The target is a GNAT family N-acetyltransferase from Oceanospirillales.

Target sequence: MTLAQRPPFHEFLHLSDGVLALRHKCYLQGKAAMDRVPAYLFSIVHIASDQLIGEIDLRLEPTEYLQQYGGQMGYHIDTAYRGHRFAVRACLLLQEVAHTHGMTELWITCNPDNLASRRTCELIGATYVNKVKVPFASELYWRGDRFKCRYLWDLTQQHYMPA

Starting nanobody binder, numbered sequentially along its chain: QVQLQESGGGLVQAGGSLRLSCTASGRTFIVNDTGWFRQAPGKEREFVATVNVYIGRTDYADSVKGRFTISRDNAKNTVYLQMNSLKPEDTAVYYCAADRWGYGDDEEVYDYWGQGTQVTVSS

Backbone model:
């Protein structure tokens, strides 16, 4: 066995902007049989209340499926904590993780009617690319998704919380 | 947010069959994979089988391939594990679990677990 087959995960102990922190939840191993790439999963902590308010993930490989439909980054913010741009903060904190893995861009997708997610993409500095149809054979279609708006987040630039 | 209830465990003779059921309730729309894990006395919990609730993709541990079949009934929010040709080494507590991430054979990704149901296979 060679060390080249180990997961490329790093430990991130201090991912915080003073308002939110990202706390390690698990490393998601890649599984060829499941068509899954390695990914980080973090819990999102609201520091002032010491509450777990959501989760955010980062997939480390940009497969065609992820570039077109699934996206490399996803998050959920609990309803009680929405409306404070916490999703924006959580996404910006992932830049350090992506940079550590040498990633120069990320693909992000969201349903066209998910206006909050589209706004988050804009606020983190991602660029709208196009809208695509979700394939009938995909998990996303059977969850109810029909179209995805695709955004490209250029990580050769540092992005900051907007004013 | 998701509650899981197992049923169908019990005592069965070697070579026999048993069907386990796992019914989900609550916010079931967040579930991506539903699977079965088992833990024999003094052993670590191990993966048995998983099914993607949307497209039906399945995966099995090598030790159960060809003998166990996982299936789903989405109208009832229920996943089944049909266990055939049972052996004494299949004796364990069987746990149903639900995963939101689609990484179904990795125990660490499952956020929702049932309480377990005992399966005992006698020789």
């Amino acid at each position: 066995m060679t060390l080249a087959q180990r997961p490329p995960f790093h430990e991130f102990l201090h991912l915080s902007d003073g308002v939110l922190a990202l706390r390690h939840k698990c490393y998601l191993q890649g599984k060829a049989a499941m068509d899954r790439v390695p990914a980080y999963l973090f819990s999102i902590v609201h520091i002032a209340s010491d509450q777990l308010i959501g989760e955010i993930d980062l997939r480390l490989e940009p497969t065609e499926y992820l570039q077109q439909y699934g996206g490399q980054m996803g998050y959920h913010i609990d309803t009680a904590y929405r409306g404070h741009r916490f999703a924006v903060r959580a996404c910006l904190l992932l830049q350090e993780v992506a940079h550590t893995h040498g990633m120069t861009e990320l693909w992000i997708t969201c349903n066209p009617d998910n206006l909050a997610s589209r706004r988050t993409c804009e606020l983190i500095g991602a660029t709208y690319v196009n809208k695509v149809k979700v394939p009938f054979a995909s998990e996303l279609y059977w969850r109810g998704d029909r179209f995805k708006c695709r955004y490209l987040w250029d990580l050769t630039q540092q992005h900051y919380m907007p004013a | 947010q998701v509650q899981l209830q197992e049923s169908g465990g019990g005592l069965v003779q070697a070579g026999g069959s048993l069907r386990l059921s796992c019914t989900a309730s609550g916010r079931t729309f967040i579930v991506n994979d539903t699977g079965w894990f088992r833990q024999a006395p003094g052993k670590e919990r191990e993966f048995v089988a998983t099914v993607n609730v949307y497209i039906g993709r399945t995966d099995y541990a090598d030790s159960v391939k060809g003998r166990f079949t996982i299936s789903r009934d989405n109208a009832k929010n229920t996943v089944y594990l049909q266990m055939n040709s049972l052996k004494p080494e299949d004796t364990a507590v069987y746990y149903c679990a639900a995963d939101r991430w689609g990484y179904g054979d990795d125990e660490e990704v499952y956020d929702y677990w049932g309480q377990g149901t005992q399966v005992t296979v006698s020789s």

Every structure and outcome here comes from prediction, and none has been measured.

Problem: In the binder's CDR3, Val109 rests against target Leu28. What follows from changing valine 109 to phenylalanine?

Solution: The substitution is predicted to be severely damaging, and the starting design remains the current lead. The variant has no reliable placement on the target. A space that suits a small branched side chain may be too tight for an aromatic ring.

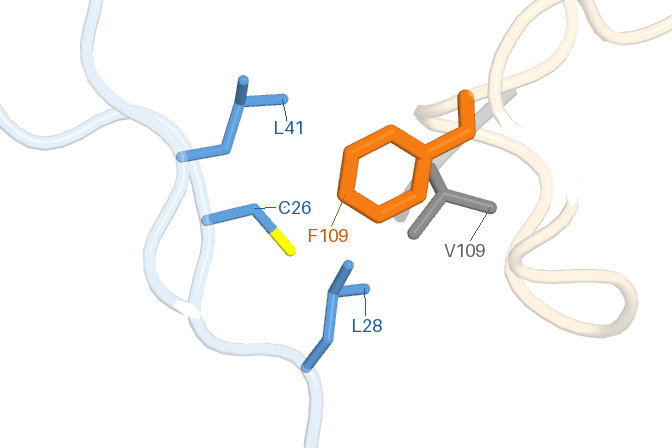
Valine 109 to phenylalanine, with the old side chain in gray, the new one in orange, and target Cys26, Leu28 and Leu41 in blue. Only one of the repeated predictions is pictured each time, with dashes for its possible hydrogen bonds; some don't hold up in repeat predictions, and the text doesn't count them.

Problem: Binder Asn32, in CDR1, hydrogen bonds to Glu139 on a target helix. How does asparagine 32 to lysine fare?

Solution: This change is predicted to be advantageous, and Lys32 enters the current lead. The lysine lies against Glu139 and forms a salt bridge with it, which probably outweighs repulsion from nearby target Arg59 and Arg143. Elsewhere, binder Asp105 gains a salt bridge to target Arg36.

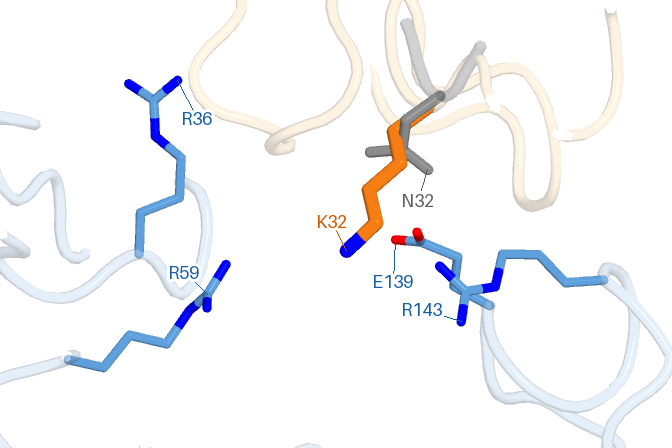
Asparagine 32 to lysine, with target Arg36, Arg59, Glu139 and Arg143.

Problem: Binder Asp59 in CDR2 makes a salt bridge with target Lys31 and touches Met34. Binder Tyr103 in CDR3 contacts target Leu28, Gln29 and Arg36 and hydrogen bonds to the Val37 backbone. What happens with aspartate 59 to leucine plus tyrosine 103 to methionine?

Solution: Together they are predicted to be highly damaging, and neither is kept. No dependable complex emerges. Both substitutions remove a polar group that had a partner, so either or both could be responsible.

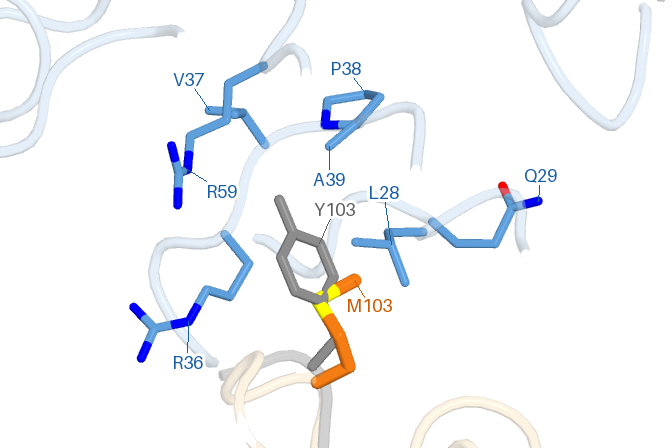
Tyrosine 103 to methionine, near target Leu28, Gln29, Arg36 and Val37.

Problem: Binder Tyr54 in CDR2 lies against target Glu139, Trp142 and Arg143, while binder Gly102 in CDR3 makes a backbone hydrogen bond to target Arg36. What do tyrosine 54 to lysine and glycine 102 to glutamine do?

Solution: The pair is predicted to be strongly damaging, so the current lead stands. The binder's position becomes uncertain. Lysine may be repelled by Arg143, or glutamine may crowd a loop that needs glycine, but this variant cannot separate the two.

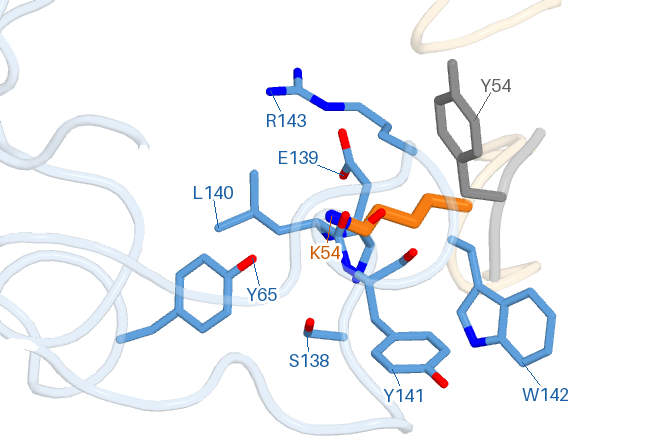
Tyrosine 54 to lysine, overlaid on the earlier pose, near target Glu139, Trp142 and Arg143.

Problem: Binder Phe29 in CDR1 has no consistent target contact, and binder Asp106 in CDR3 only grazes target Tyr27. What comes of phenylalanine 29 to serine with aspartate 106 to tyrosine?

Solution: The combination is predicted to be advantageous, and both substitutions carry forward. Tyr106 spreads over target Cys26, Leu28 and Gln29 and hydrogen bonds to the Gln29 backbone, while Ser29 just brushes target Arg143. Binder Arg100 moves onto target His76, losing its salt bridge to Glu55 but escaping the like charge of Lys25. Binder Trp101 gains a hydrogen bond to target Glu55 and contact with Asp57. The surface covered by the tyrosine is a plausible source of the gain, although neither substitution is tested alone.

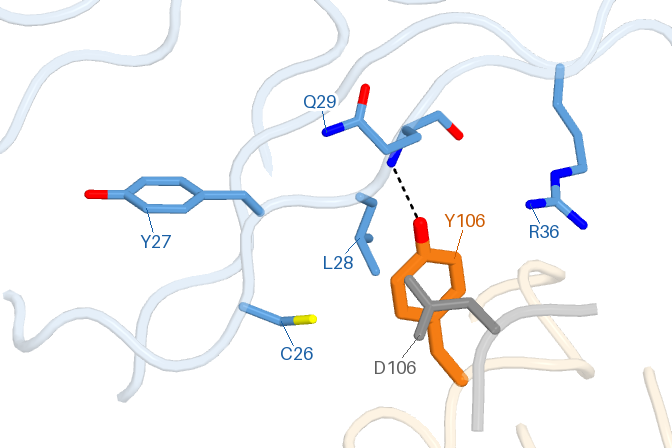
Aspartate 106 to tyrosine, with target Cys26, Tyr27, Leu28 and Gln29.

Problem: Neither Thr34 in the binder's CDR1 nor Asp99 in its CDR3 touches the target steadily. What is the effect of threonine 34 to isoleucine and aspartate 99 to asparagine?

Solution: This variant is predicted to be advantageous and becomes the current lead. The new residues also lack steady target contacts, and binder Asp111 loses its salt bridge to target Lys25. The contacts do not explain the gain, which might arise from how the binder supports its own loops.

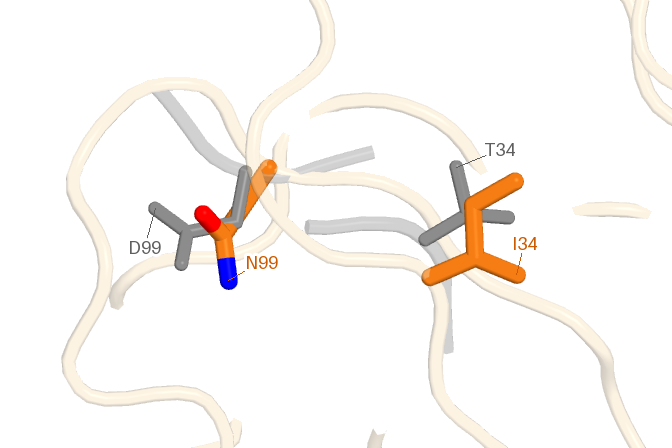
Threonine 34 to isoleucine and aspartate 99 to asparagine, with no target residue close enough to draw.

Problem: Binder Tyr103 now contacts target Leu28 and Arg36 and bonds to the Val37 backbone. Binder Tyr106 covers target Cys26, Leu28 and Gln29 and bonds to the Gln29 backbone. How do tyrosine 103 to tryptophan and tyrosine 106 to valine fare?

Solution: They are predicted to be damaging, and both tyrosines stay. Trp103 adds contact with target Ala39, but Val106 reaches only Leu28, and both hydrogen bonds disappear. Salt bridges regained by binder Asp105 and Asp111, to target Lys31 and Lys25 respectively, apparently cannot compensate.

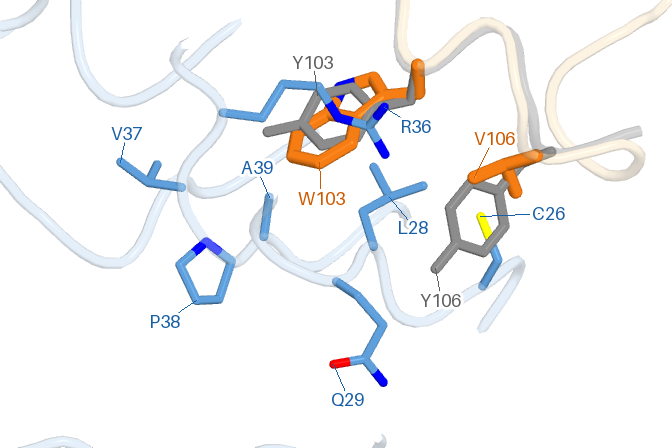
Tyrosine 103 to tryptophan and tyrosine 106 to valine, with target Cys26, Leu28, Gln29, Arg36 and Val37.

Problem: Binder Lys32 forms a salt bridge with target Glu139, and binder Tyr103 meets target Leu28, Arg36 and Val37. What results from lysine 32 to asparagine with tyrosine 103 to histidine?

Solution: The prediction is that the pair is damaging, leaving the current lead unchanged. Asn32 only skims target Glu139 and Arg143. His103 keeps Leu28 and Arg36 but makes no hydrogen bond to Val37. Either lost polar interaction could account for the decline.

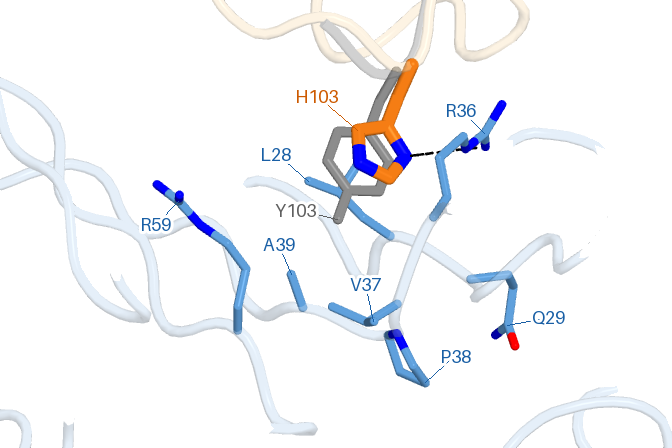
Tyrosine 103 to histidine, beside target Leu28, Arg36 and Val37.

Problem: With binder Tyr103 making those same contacts, what does tyrosine 103 to tryptophan do by itself?

Solution: Alone, it is predicted to be damaging and is set aside. Tryptophan touches target Leu28, Arg36, Ala39 and Arg59, and binder Asp111 pairs with target Lys25 again, but the Val37 hydrogen bond is gone. Broader contact seems a poor exchange for a well-placed hydroxyl.

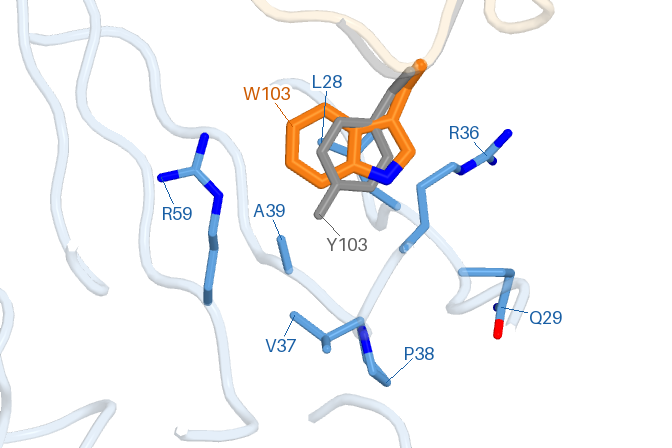
Tyrosine 103 to tryptophan, among target Leu28, Arg36, Val37, Ala39 and Arg59.

Problem: Binder Glu108, in CDR3, sits against Cys26 on a target strand. How does the design respond to glutamate 108 to arginine?

Solution: Reversing the charge is predicted to be severely damaging, so Glu108 remains. There is no trustworthy pose to inspect. One possibility is that a long positive side chain is unwelcome beside target Lys25.

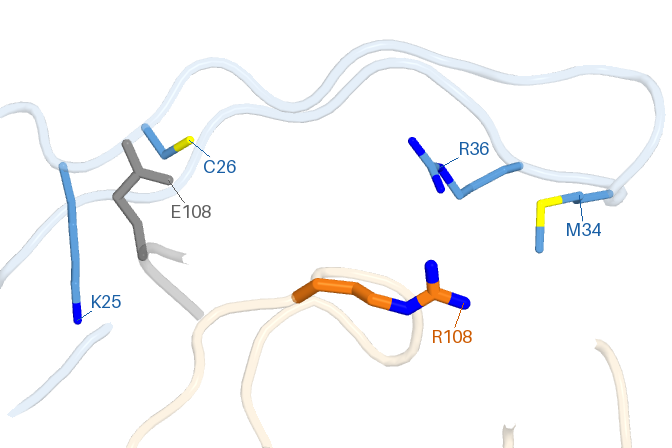
Glutamate 108 to arginine, overlaid on the earlier pose, with target Lys25, Cys26, Met34 and Arg36.

Problem: Binder Tyr54 leans on target Glu139, Trp142 and Arg143. What happens when tyrosine 54 to phenylalanine removes its hydroxyl?

Solution: The substitution is predicted to be tolerated, with essentially no change, and the current lead keeps tyrosine. Phe54 touches the same residues, suggesting that the ring does the work here. Binder Arg100 gains a hydrogen bond to target His76 and binder Asp111 a salt bridge to target Lys25, without evident benefit.

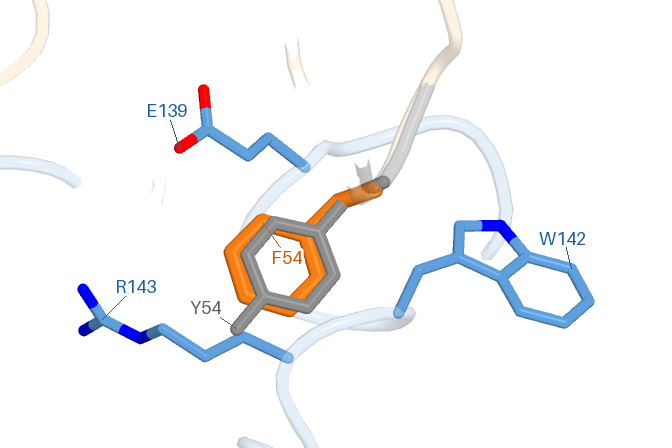
Tyrosine 54 to phenylalanine, with target Glu139, Trp142 and Arg143.

Problem: Binder Tyr103 engages target Leu28, Arg36 and the Val37 backbone, and binder Glu108 touches target Cys26. What about tyrosine 103 to phenylalanine together with glutamate 108 to aspartate?

Solution: Though conservative, the pair is predicted to be damaging and is dropped. Asp108 still touches Cys26, and Phe103 contacts target Leu28, Arg36 and Ala39 without bonding to Val37. Binder Trp101 also loses a contact with target Tyr75. The missing hydroxyl is a likely cause, but the shorter acid may contribute.

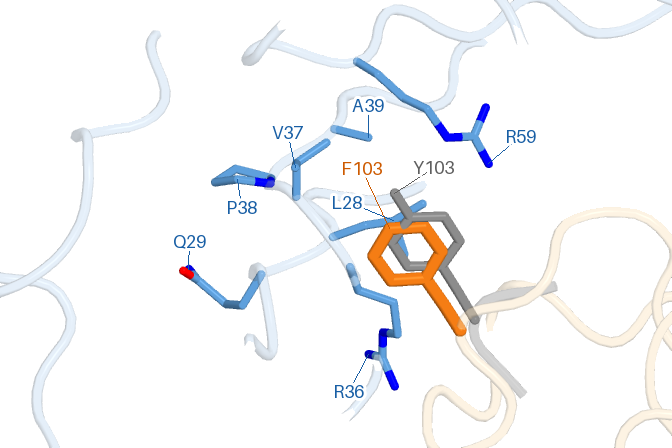
Tyrosine 103 to phenylalanine, near target Leu28, Arg36, Val37 and Ala39.

Problem: Target Cys26, the partner of binder Glu108, is fairly nonpolar. How does glutamate 108 to leucine turn out?

Solution: Leucine is predicted to be highly damaging, and glutamate is retained. As with arginine, the binder cannot be placed with confidence. Since the aspartate variant keeps its pose, negative charge may be what matters here, perhaps because target Lys25 is nearby.

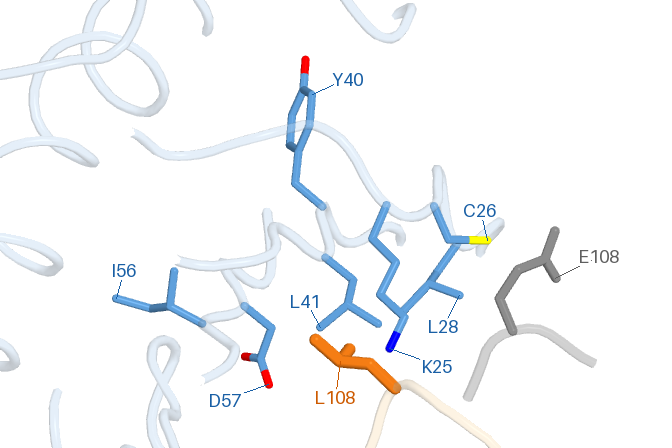
Glutamate 108 to leucine, overlaid on the earlier pose, with target Lys25, Cys26 and Leu28.

Problem: Binder Asp59 pairs with target Lys31 and touches Met34, while binder Arg100 in CDR3 now only grazes target His76. What follows from aspartate 59 to tyrosine and arginine 100 to serine?

Solution: This variant is predicted to be strongly damaging and goes no further. Tyr59 keeps Met34 but loses the salt bridge, and Ser100 scarcely reaches target Glu55. The binder shifts, and its Lys32 and Asn52 lose their bonds to target Glu139. Asp59 may help fix the orientation, though its role is not isolated.

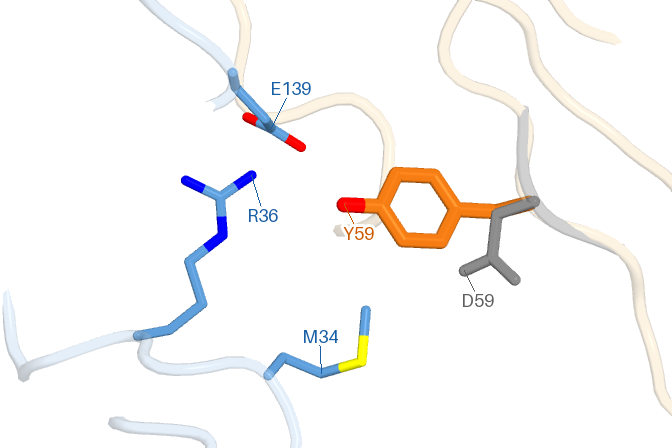
Aspartate 59 to tyrosine, with the earlier binder overlaid on the variant's pose, near target Met34, Arg36 and Glu139.

Problem: Binder Lys32 holds target Glu139 in a salt bridge, close to target Arg59 and Arg143. What does lysine 32 to arginine do?

Solution: Arginine is predicted to be tolerated but neutral, so Lys32 stays. The salt bridge and the nearby like charges all persist. A long, positive side chain appears to be sufficient, whichever group carries the charge.

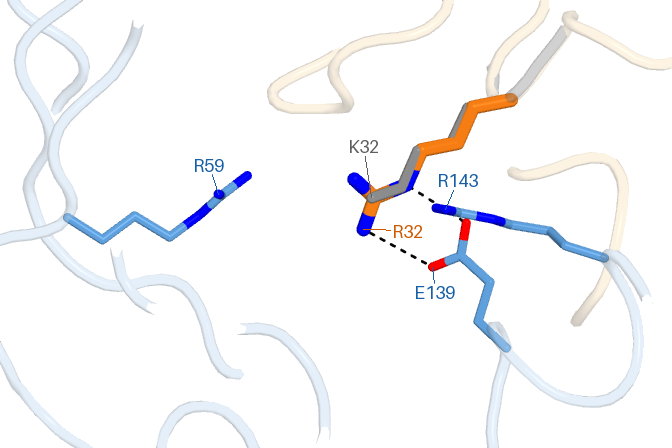
Lysine 32 to arginine, with target Arg59, Glu139 and Arg143.

Problem: Binder Tyr103 combines packing against target Leu28 and Arg36 with its hydrogen bond to Val37. How does tyrosine 103 to leucine fare?

Solution: It is predicted to be severely damaging, and the current lead holds. Leu103 still touches Leu28 and Arg36, but its side chain cannot hydrogen bond and probably fills the site less well. Binder Arg100 and Asp105 gain salt bridges to target Glu55 and Lys31, so the contacts only partly explain so large a drop.

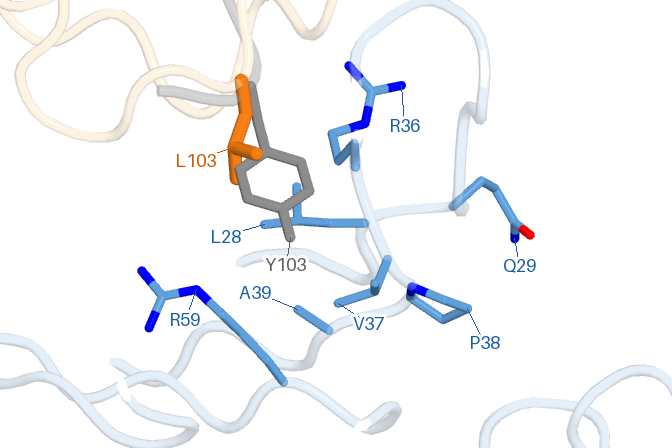
Tyrosine 103 to leucine, beside target Leu28, Arg36 and Val37.

Problem: Binder Trp101, in CDR3, lies across target Glu55, Asp57, Gly74 and Tyr75. What is the effect of tryptophan 101 to lysine?

Solution: The substitution is predicted to be advantageous, and Lys101 joins the current lead. It contacts target Leu41 and Glu55 and forms a salt bridge with the latter, while binder Glu108 gains a backbone hydrogen bond to target Lys25. This acidic patch probably suits a flexible positive side chain better than a bulky neutral ring.

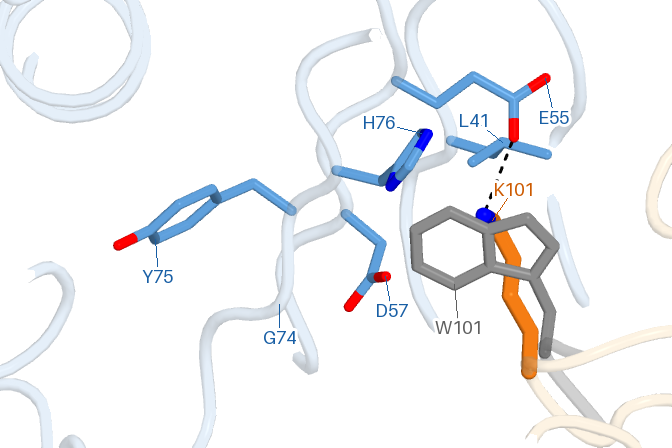
Tryptophan 101 to lysine, with target Leu41, Glu55, Asp57, Gly74 and Tyr75.

Problem: Binder Tyr103 still meets target Leu28, Arg36 and Val37, and its CDR3 neighbor Asp105 forms a salt bridge with that same arginine. What comes of tyrosine 103 to asparagine plus aspartate 105 to glutamate?

Solution: The two are predicted to be damaging, and neither is adopted. Glu105 preserves the salt bridge, while Asn103 touches Leu28 and Arg36 but lacks the Val37 hydrogen bond. Asparagine is probably too short to supply it, although an effect of glutamate cannot be excluded.

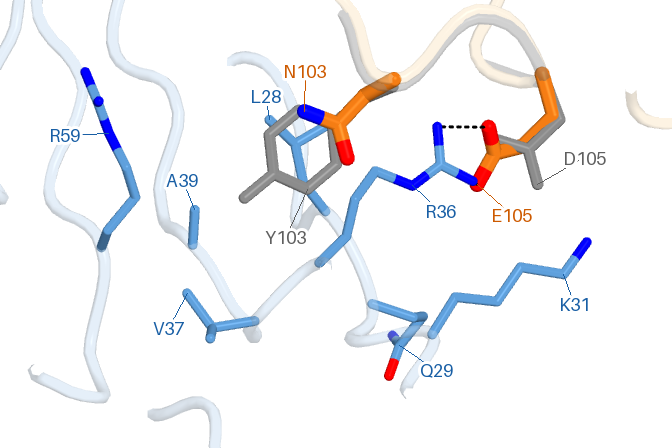
Tyrosine 103 to asparagine and aspartate 105 to glutamate, with target Leu28, Lys31, Arg36 and Val37.

The best design overall is the one that introduces Lys101, and it also carries Ser29, Lys32, Ile34, Asn99 and Tyr106. It is predicted to be far better than the starting design, and its interface is modelled with confidence.

Final sequence: QVQLQESGGGLVQAGGSLRLSCTASGRTSIVKDIGWFRQAPGKEREFVATVNVYIGRTDYADSVKGRFTISRDNAKNTVYLQMNSLKPEDTAVYYCAANRKGYGDYEEVYDYWGQGTQVTVSS

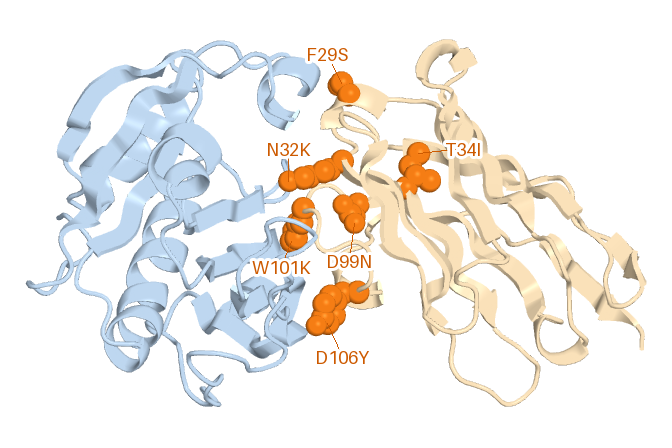
The whole final complex, with the target in pale blue, the binder in pale orange and side chains that differ from the start as orange spheres.

Against this target, the predictions favor a binder that matches charge patch by patch. Target Glu139 suits lysine or arginine at binder position 32, supported by binder Asn52 and Ile55, and target Glu55 suits lysine at 101. Target Lys31 and Arg36 pair with acidic side chains at binder positions 59 and 105. An acid is also favored at binder position 108, beside target Lys25 and Cys26.

The predictions also favor aromatic rings at binder positions 54, 103 and 106. At 54, either tyrosine or phenylalanine serves against the target helix bearing Trp142. At 103, tyrosine is preferred, probably because it both packs and bonds to the backbone of target Val37. Tyr106 bonds similarly to target Gln29, although its benefit is seen only alongside binder Ser29. Binder Ile34 and Asn99 are favored as a pair without steady target contact.

The changes to avoid, on these predictions, are replacing binder Tyr103, putting a positive or nonpolar residue at 108, and enlarging Val109 to phenylalanine. Removing binder Asp59 or Arg100, placing lysine at 54 and adding a side chain at 102 also look risky, though each is seen only in combination. Extra contacts elsewhere are not expected to make up for losing the tyrosine at 103.